Interface mutations in a nanobody against aminoglycoside N(3)-acetyltransferase

The target was aminoglycoside N(3)-acetyltransferase: MTQDLPHTTATLATDLRNLGLTGGDVVLVHSAVAAIGFVAGHVQAVAEALLTVLGPHGTLIVPTHTPNNTDPATWERPPVPETWWPVIREQSPGFDPQRTPSRWMGALSETIRTWPGTLRSTHPETSFAAIGPLAATITADHPLHDGLGDRSPLGALYRADGKVLLLGCDHANNTSLHLAECRQPDPPAEPHGAAVRNPDGTSTWHTWTSPVADETDFDDIGRAYEKTGPVTTGRVGNATTRLMPQRALVDFATTWITQNRTT

The starting binder was a nanobody (VHH): EVQLVESGGGVVQPGRSLRLSCAASGFTIRRFSMHWVRQAPGKGLEWIGNIYVGGGTKYNPSLKSLVTISRDDSTNTLYLQMNSLRAEDTAIYYCARLSSIAKRVFFSYWGKGTLVTVSS

The predicted pose of the binder on its target:
Amino acid sequence: MTQDLPHTTATLATDLRNLGLTGGDVVLVHSAVAAIGFVAGHVQAVAEALLTVLGPHGTLIVPTHTPNNTDPATWERPPVPETWWPVIREQSPGFDPQRTPSRWMGALSETIRTWPGTLRSTHPETSFAAIGPLAATITADHPLHDGLGDRSPLGALYRADGKVLLLGCDHANNTSLHLAECRQPDPPAEPHGAAVRNPDGTSTWHTWTSPVADETDFDDIGRAYEKTGPVTTGRVGNATTRLMPQRALVDFATTWITQNRTT
Amino acid sequence: EVQLVESGGGVVQPGRSLRLSCAASGFTIRRFSMHWVRQAPGKGLEWIGNIYVGGGTKYNPSLKSLVTISRDDSTNTLYLQMNSLRAEDTAIYYCARLSSIAKRVFFSYWGKGTLVTVSS
């Protein structure tokens, strides 16, 4: 039941190349690093394997979302007393791309967010981080009302004809499917709020509306996509891993959602 | 303002069936994925299942043979049918309009719940 040898930066790089990741690729990575197994150098070695395969002309993107920097009225783990909501809204330090840690995005995402040379988009809830030649383009102009839509890093990846890598996780974590939701005609929307740090060190509470992000059927979408769409499945270390063109995935999902979420 | 009100709970004997209702106001339930969750005494929240906007359903695999979710768009009401009830089905049952932020499921709106007690 044990590994014969630990995985390494070199063996993981070989696995990634065998899966089809190549130098110069633009790739959004979602990861459950524990699925890889024991790695000499742990998550740092995983990050270095990805960067080694991509090379100086490739761009690595990770989600760096901050669900804990949101409207306290929506918190369930744990909920806070309603009397605390104004204090949290007005007195929180606010989202700062450099200071604010990501939450629940996995160890690889936080490792890349803090990697030297990484840029981060400024959306206070659904930011992304990127490193490589397209990082500035990917992370630019992330408006509040389009956190996961065409004007987000997901849209930038679509325009770049980039790839999605699901490293040890499945389509429930496939954030690019939210772009398909945002592209629906008249998508249902809901209110959002977050504190944002100003240049002078104060914070401002912002409110906006965005399309509802509903991943409940994402495994169904993924299963349907994989029947006919381009996807390569293999192992990176011990992790079942999928690599796919983001544009093909989003185009499929846009049609699927129209056909299966309306009647 | 968005409101969800569950009803239909009560004390039932093991082996019986029960249908719970969730009346929605302030939004149209057909335009959202709607969910049922429950919380047994001393336990965390357990997801039961959902109905998609298009009418398809998905269930927690451990409960799939025991429950059915449906809705009536004309009355803006969500239903949970539970069959072959067992003592471990004793819980407070909630309906919810689910929202996901940063790939974490959380409930943006849900009701006060309705208590179901299964006892002989």

All structures and binding effects reported here were predicted by computation, not measured in a laboratory. Residues are numbered sequentially along each chain, without an antibody numbering scheme.

The site consisted mostly of target loops and was rich in acidic residues. The binder's first complementarity-determining region (CDR1) met target D186, P188, V212 and D214, while CDR2 lay against target T216, D217, D220 and the C-terminal tail. CDR3 made polar contacts with target E190, A213 and E215 and reached across to target P67, T74 and W104. Each round mutated the working design, meaning the best variant so far, and was compared with it.

In round 1, G54E was a large predicted loss for binding. Binder G54, in CDR2, had hydrogen-bonded through its backbone to target T263 and the backbone of target R261. The variant could not be placed reliably, so the cause was uncertain, although a carboxylate near target D217 may have been repelled. The starting design was retained.

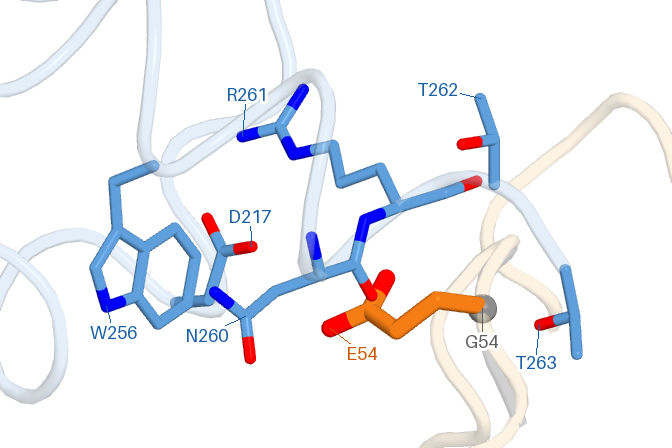
G54E laid onto the earlier design's pose near target D217, R261 and T263, with the old side chain gray, the new one orange and target residues blue. Here and below, any dashes link polar atoms that lie close in one sampled model; some don't hold up in repeat predictions, and the text doesn't count them.

With V53I in round 2, predicted binding came out weaker than for the working design. Binder V53 had rested against target R261, whereas the isoleucine variant had no dependable binding geometry. Isoleucine is only one carbon larger, which suggested that space beside the target's tail was limited. Valine stayed.

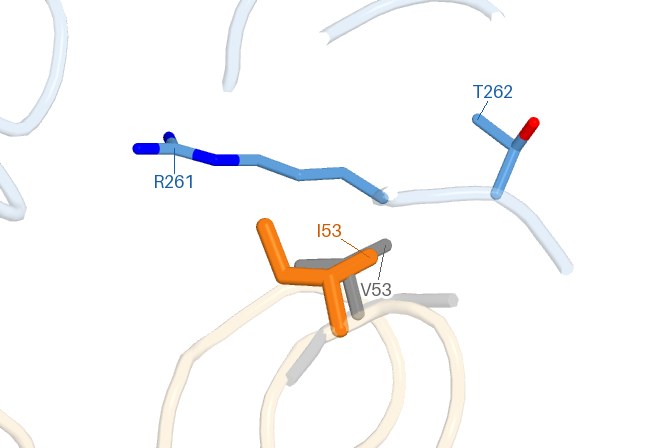
V53I beside target R261 and T262.

According to the structural model, S100R in round 3 greatly decreased binding. Binder S100, in CDR3, had formed a backbone-to-backbone hydrogen bond with target A213 and another hydrogen bond with target E215. The arginine's contacts could not be assigned, but its bulk plausibly prevented the close approach of the two backbones. It was not kept.

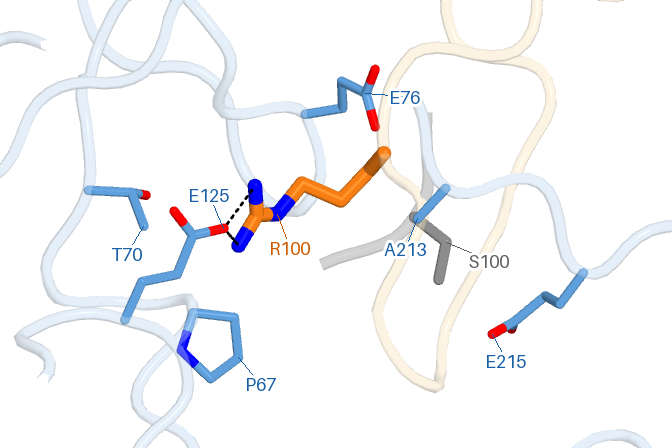
S100R among target P67, E125, A213 and E215.

Round 4 considered F32L with R97P, which together worsened predicted binding. Binder F32 had lain against target P188 and V212, and binder R97 had formed a salt bridge with target E190. No trustworthy complex emerged. Losing the aromatic ring, losing the charge or constraining the base of CDR3 with proline could each have contributed, and neither mutation was carried forward.

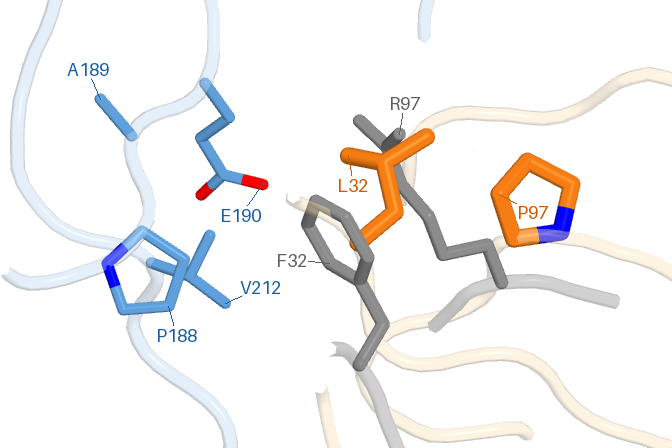
F32L and R97P with target P188, E190 and V212.

When edited by R104G in round 5, the binder was expected to bind less strongly. Binder R104 had leaned on target W104, and the glycine variant had no well-defined position. Removing the side chain probably sacrificed that packing and may have loosened CDR3. The working design was unchanged.

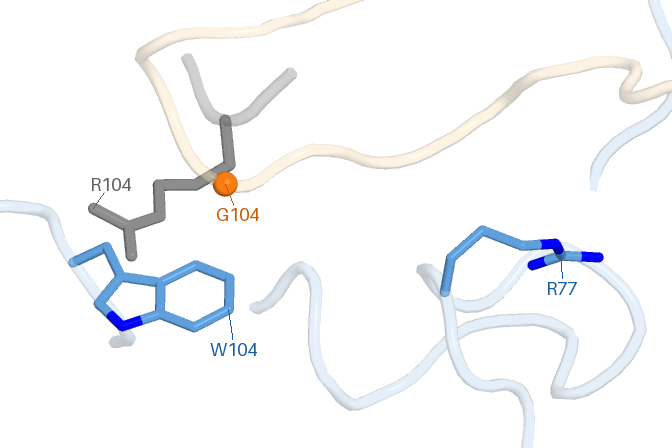
Binder mutation R104G near target R77 and W104.

In round 6, K103M with R104V was a predicted gain for binding. Binder K103 had touched target N173, while M103 also reached target A172 and E215 and hydrogen-bonded to the latter through its backbone. Binder V104 kept the contact with target W104 and added target P67. The binder shifted as well: its I101 moved from target E125 to L148 and H178, its N50 gained a hydrogen bond to target T216, and its A102 left target P67. Nonpolar side chains seemed to fit here better than long charged ones, though neither mutation was tested alone. Both entered the working design.

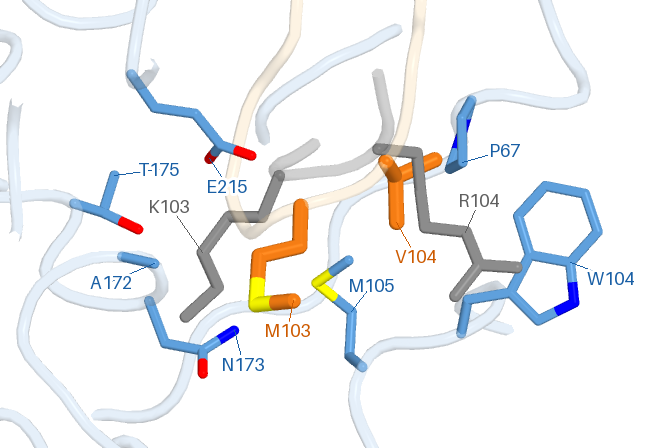
K103M and R104V with target P67, W104, A172, N173 and E215.

With M103N and V104M in round 7, computed binding came out weaker. Binder N103 preserved the backbone hydrogen bond to target E215 but lost methionine's packing against target A172, N173 and E215. Binder M104 touched the same residues as valine had. The shorter, polar side chain at 103 was a plausible cause, but a poorer fit at 104 could not be excluded. Both were discarded.

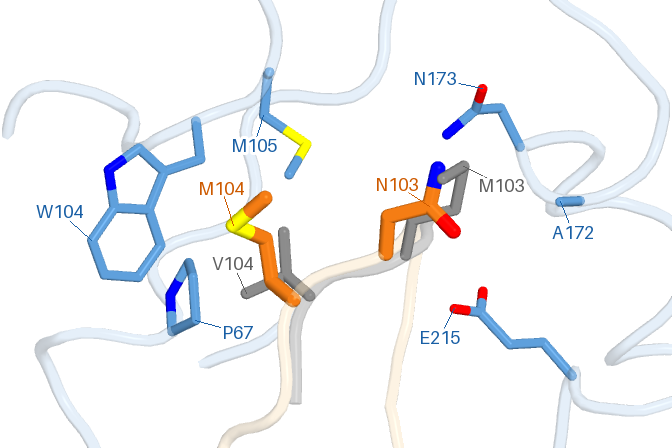
M103N and V104M with target P67, W104, A172, N173 and E215.

According to the model, R97H with F106N in round 8 sharply decreased binding. Binder H97 made a hydrogen bond to target E190 in place of arginine's salt bridge. Binder F106 had nestled against target H65, P67, E125 and T126, whereas N106 made only a backbone hydrogen bond to target T74. The loss of either the charge pair or the aromatic packing could have explained the result, and R97 and F106 were retained.

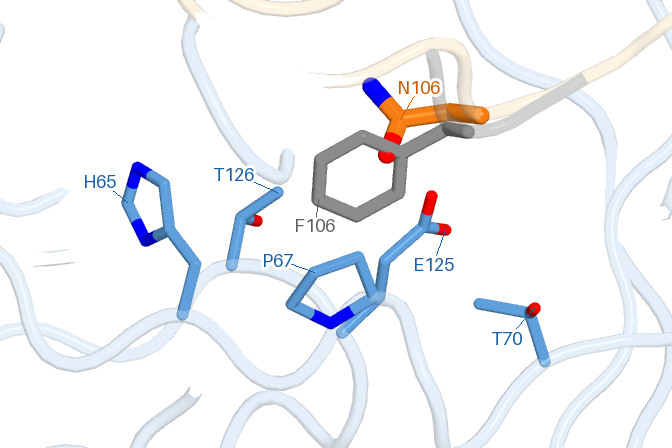
F106N among target H65, P67, T70, E125 and T126.

Round 9 considered G54S with S100E, which made predicted binding much worse. Binder G54 and S100 had bonded to the backbones of target R261 and A213, respectively, and S100 had also touched target E215. The variant lacked a reliable placement, but glutamate beside E215 could have brought both crowding and repulsion. The pair was dropped.

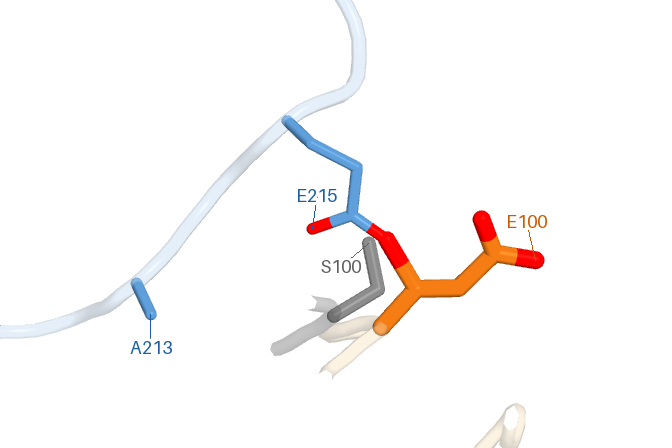
S100E beside target A213 and E215.

When edited by S99M and F107R in round 10, the binder was expected to bind far less strongly. Binder S99 had hydrogen-bonded to target E190 and the A213 backbone, and binder F107 had lain against target T74, E190 and H192. The new contacts were unresolved. Methionine lacks serine's hydroxyl and arginine lacks an aromatic ring, so either could have disrupted this patch. Neither was adopted.

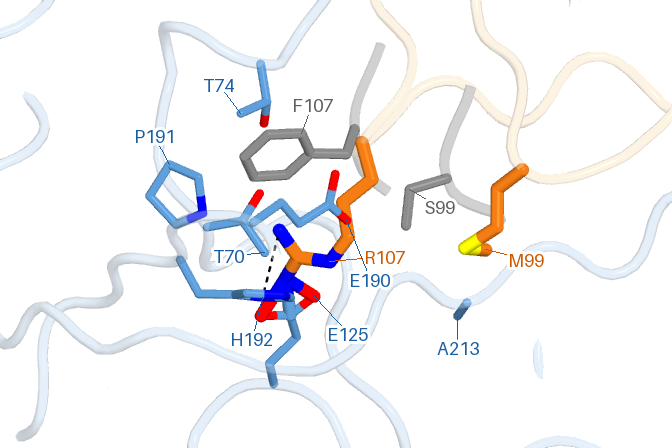
S99M and F107R with target T74, E190, H192 and A213.

In round 11, G54S alone was a predicted loss for binding. Binder S54 hydrogen-bonded to the backbone of target N260, replacing glycine's bond to target R261. Elsewhere, binder N50 lost its hydrogen bond to target T216, and binder M103 withdrew from target A172. The new bond apparently did not compensate, and glycine stayed. The loss was smaller than in round 9, suggesting that S100E had carried its own cost.

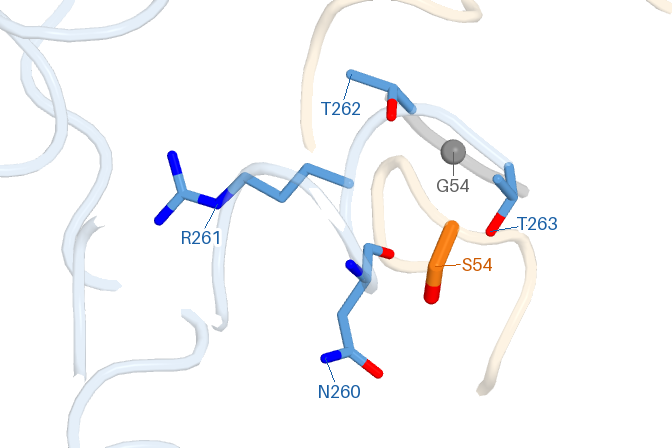
G54S beside target N260, R261, T262 and T263.

With G54P and V104T in round 12, predicted binding came out stronger. Binder P54 gave up glycine's backbone hydrogen bond but laid its ring against target N260, R261 and T263, possibly also stiffening CDR2. Binder T104 touched target P67 and W104, as valine had. Binder V53, V105 and S108 gained contacts with target R261, E76 and T74, respectively. This round alone did not separate the two mutations, and both joined the working design.

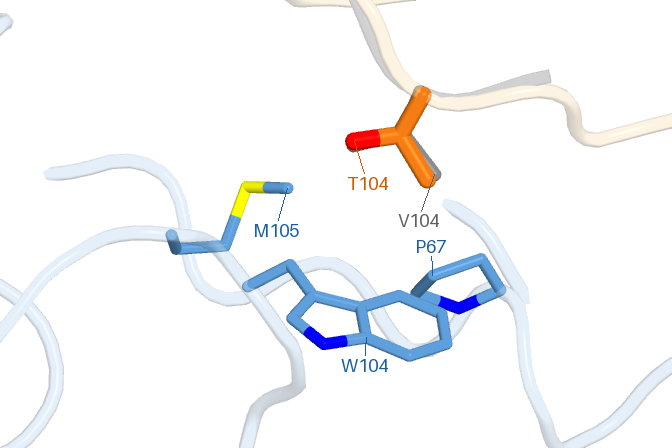
Binder mutation V104T beside target P67, W104 and M105.

According to the model, Y52R with M103L in round 13 decreased binding. Binder Y52 had rested on target T216 and D217. R52 formed salt bridges with target D214 and D217 and a hydrogen bond to T216, but also approached the positive charge of target R261. Binder L103 held on to target E215 while losing A172 and N173. Repulsion, lost packing or both may have outweighed the new salt bridges, and neither mutation was kept.

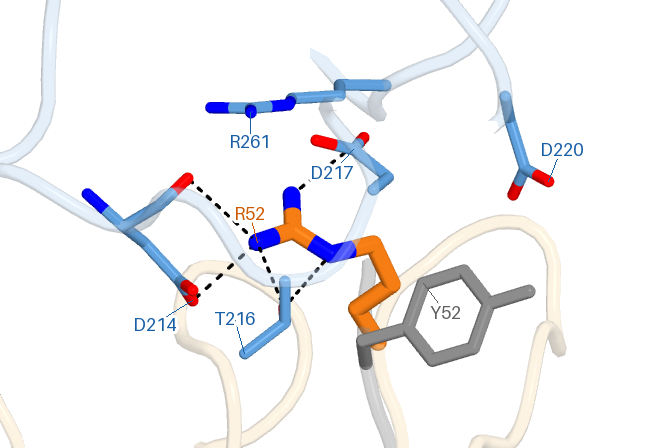
Y52R among target D214, T216, D217, D220 and R261.

Round 14 considered T104V, which improved predicted binding. Both side chains touched target P67 and W104, and binder K58 lost a hydrogen bond to the backbone of target T216, so the contacts did not explain the gain. Valine has a methyl where threonine has a hydroxyl, and probably suited this nonpolar patch better. It was kept. Because the resulting design differed from that of round 6 only by G54P, proline could now be credited with a gain of its own.

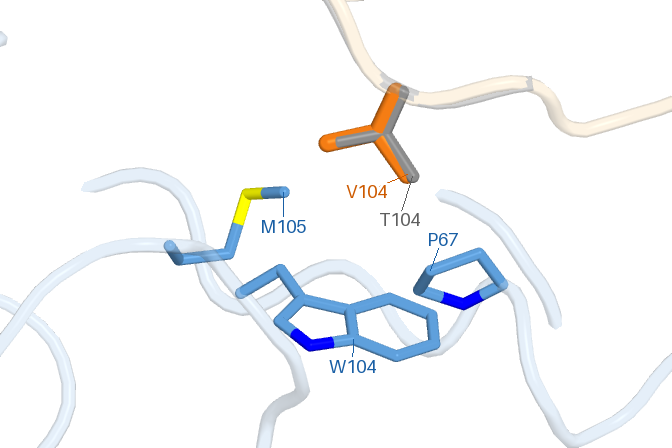
Binder mutation T104V beside target P67, W104 and M105.

The best design overall carried G54P, K103M and R104V, had a confidently modelled interface and was predicted to bind far better than the starting nanobody: EVQLVESGGGVVQPGRSLRLSCAASGFTIRRFSMHWVRQAPGKGLEWIGNIYVPGGTKYNPSLKSLVTISRDDSTNTLYLQMNSLRAEDTAIYYCARLSSIAMVVFFSYWGKGTLVTVSS

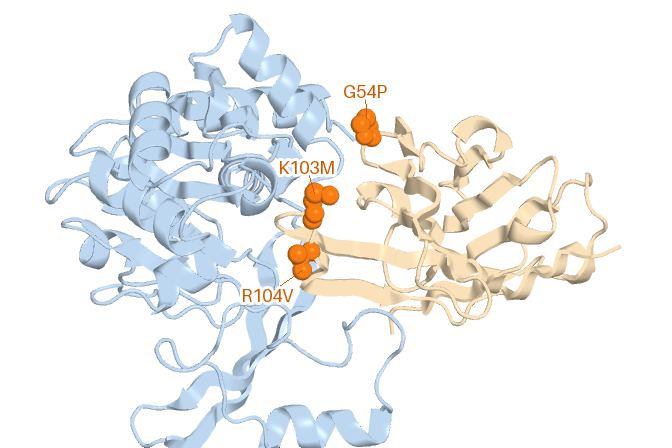
The whole final complex, with the target pale blue, the binder pale orange and side chains that differ from the start shown as orange spheres.

Taken together, the predictions favored a binder whose CDR3 combined close polar contacts with nonpolar packing. The best-isolated preferences were valine at binder position 104, against target P67 and W104, proline at 54 and valine at 53, against the target's tail, and a small residue such as serine at 100, beside the target A213 backbone. Paired mutations gave less direct support for methionine at binder position 103, for binder R97 and S99 facing target E190, and for aromatic rings at binder positions 32, 52, 106 and 107. The predictions disfavored large charged residues at 100, glutamate or serine at 54, isoleucine at 53, and glycine or threonine at 104. Although the site was acidic, no variant that introduced an arginine improved predicted binding, so fit appeared to matter more than added positive charge.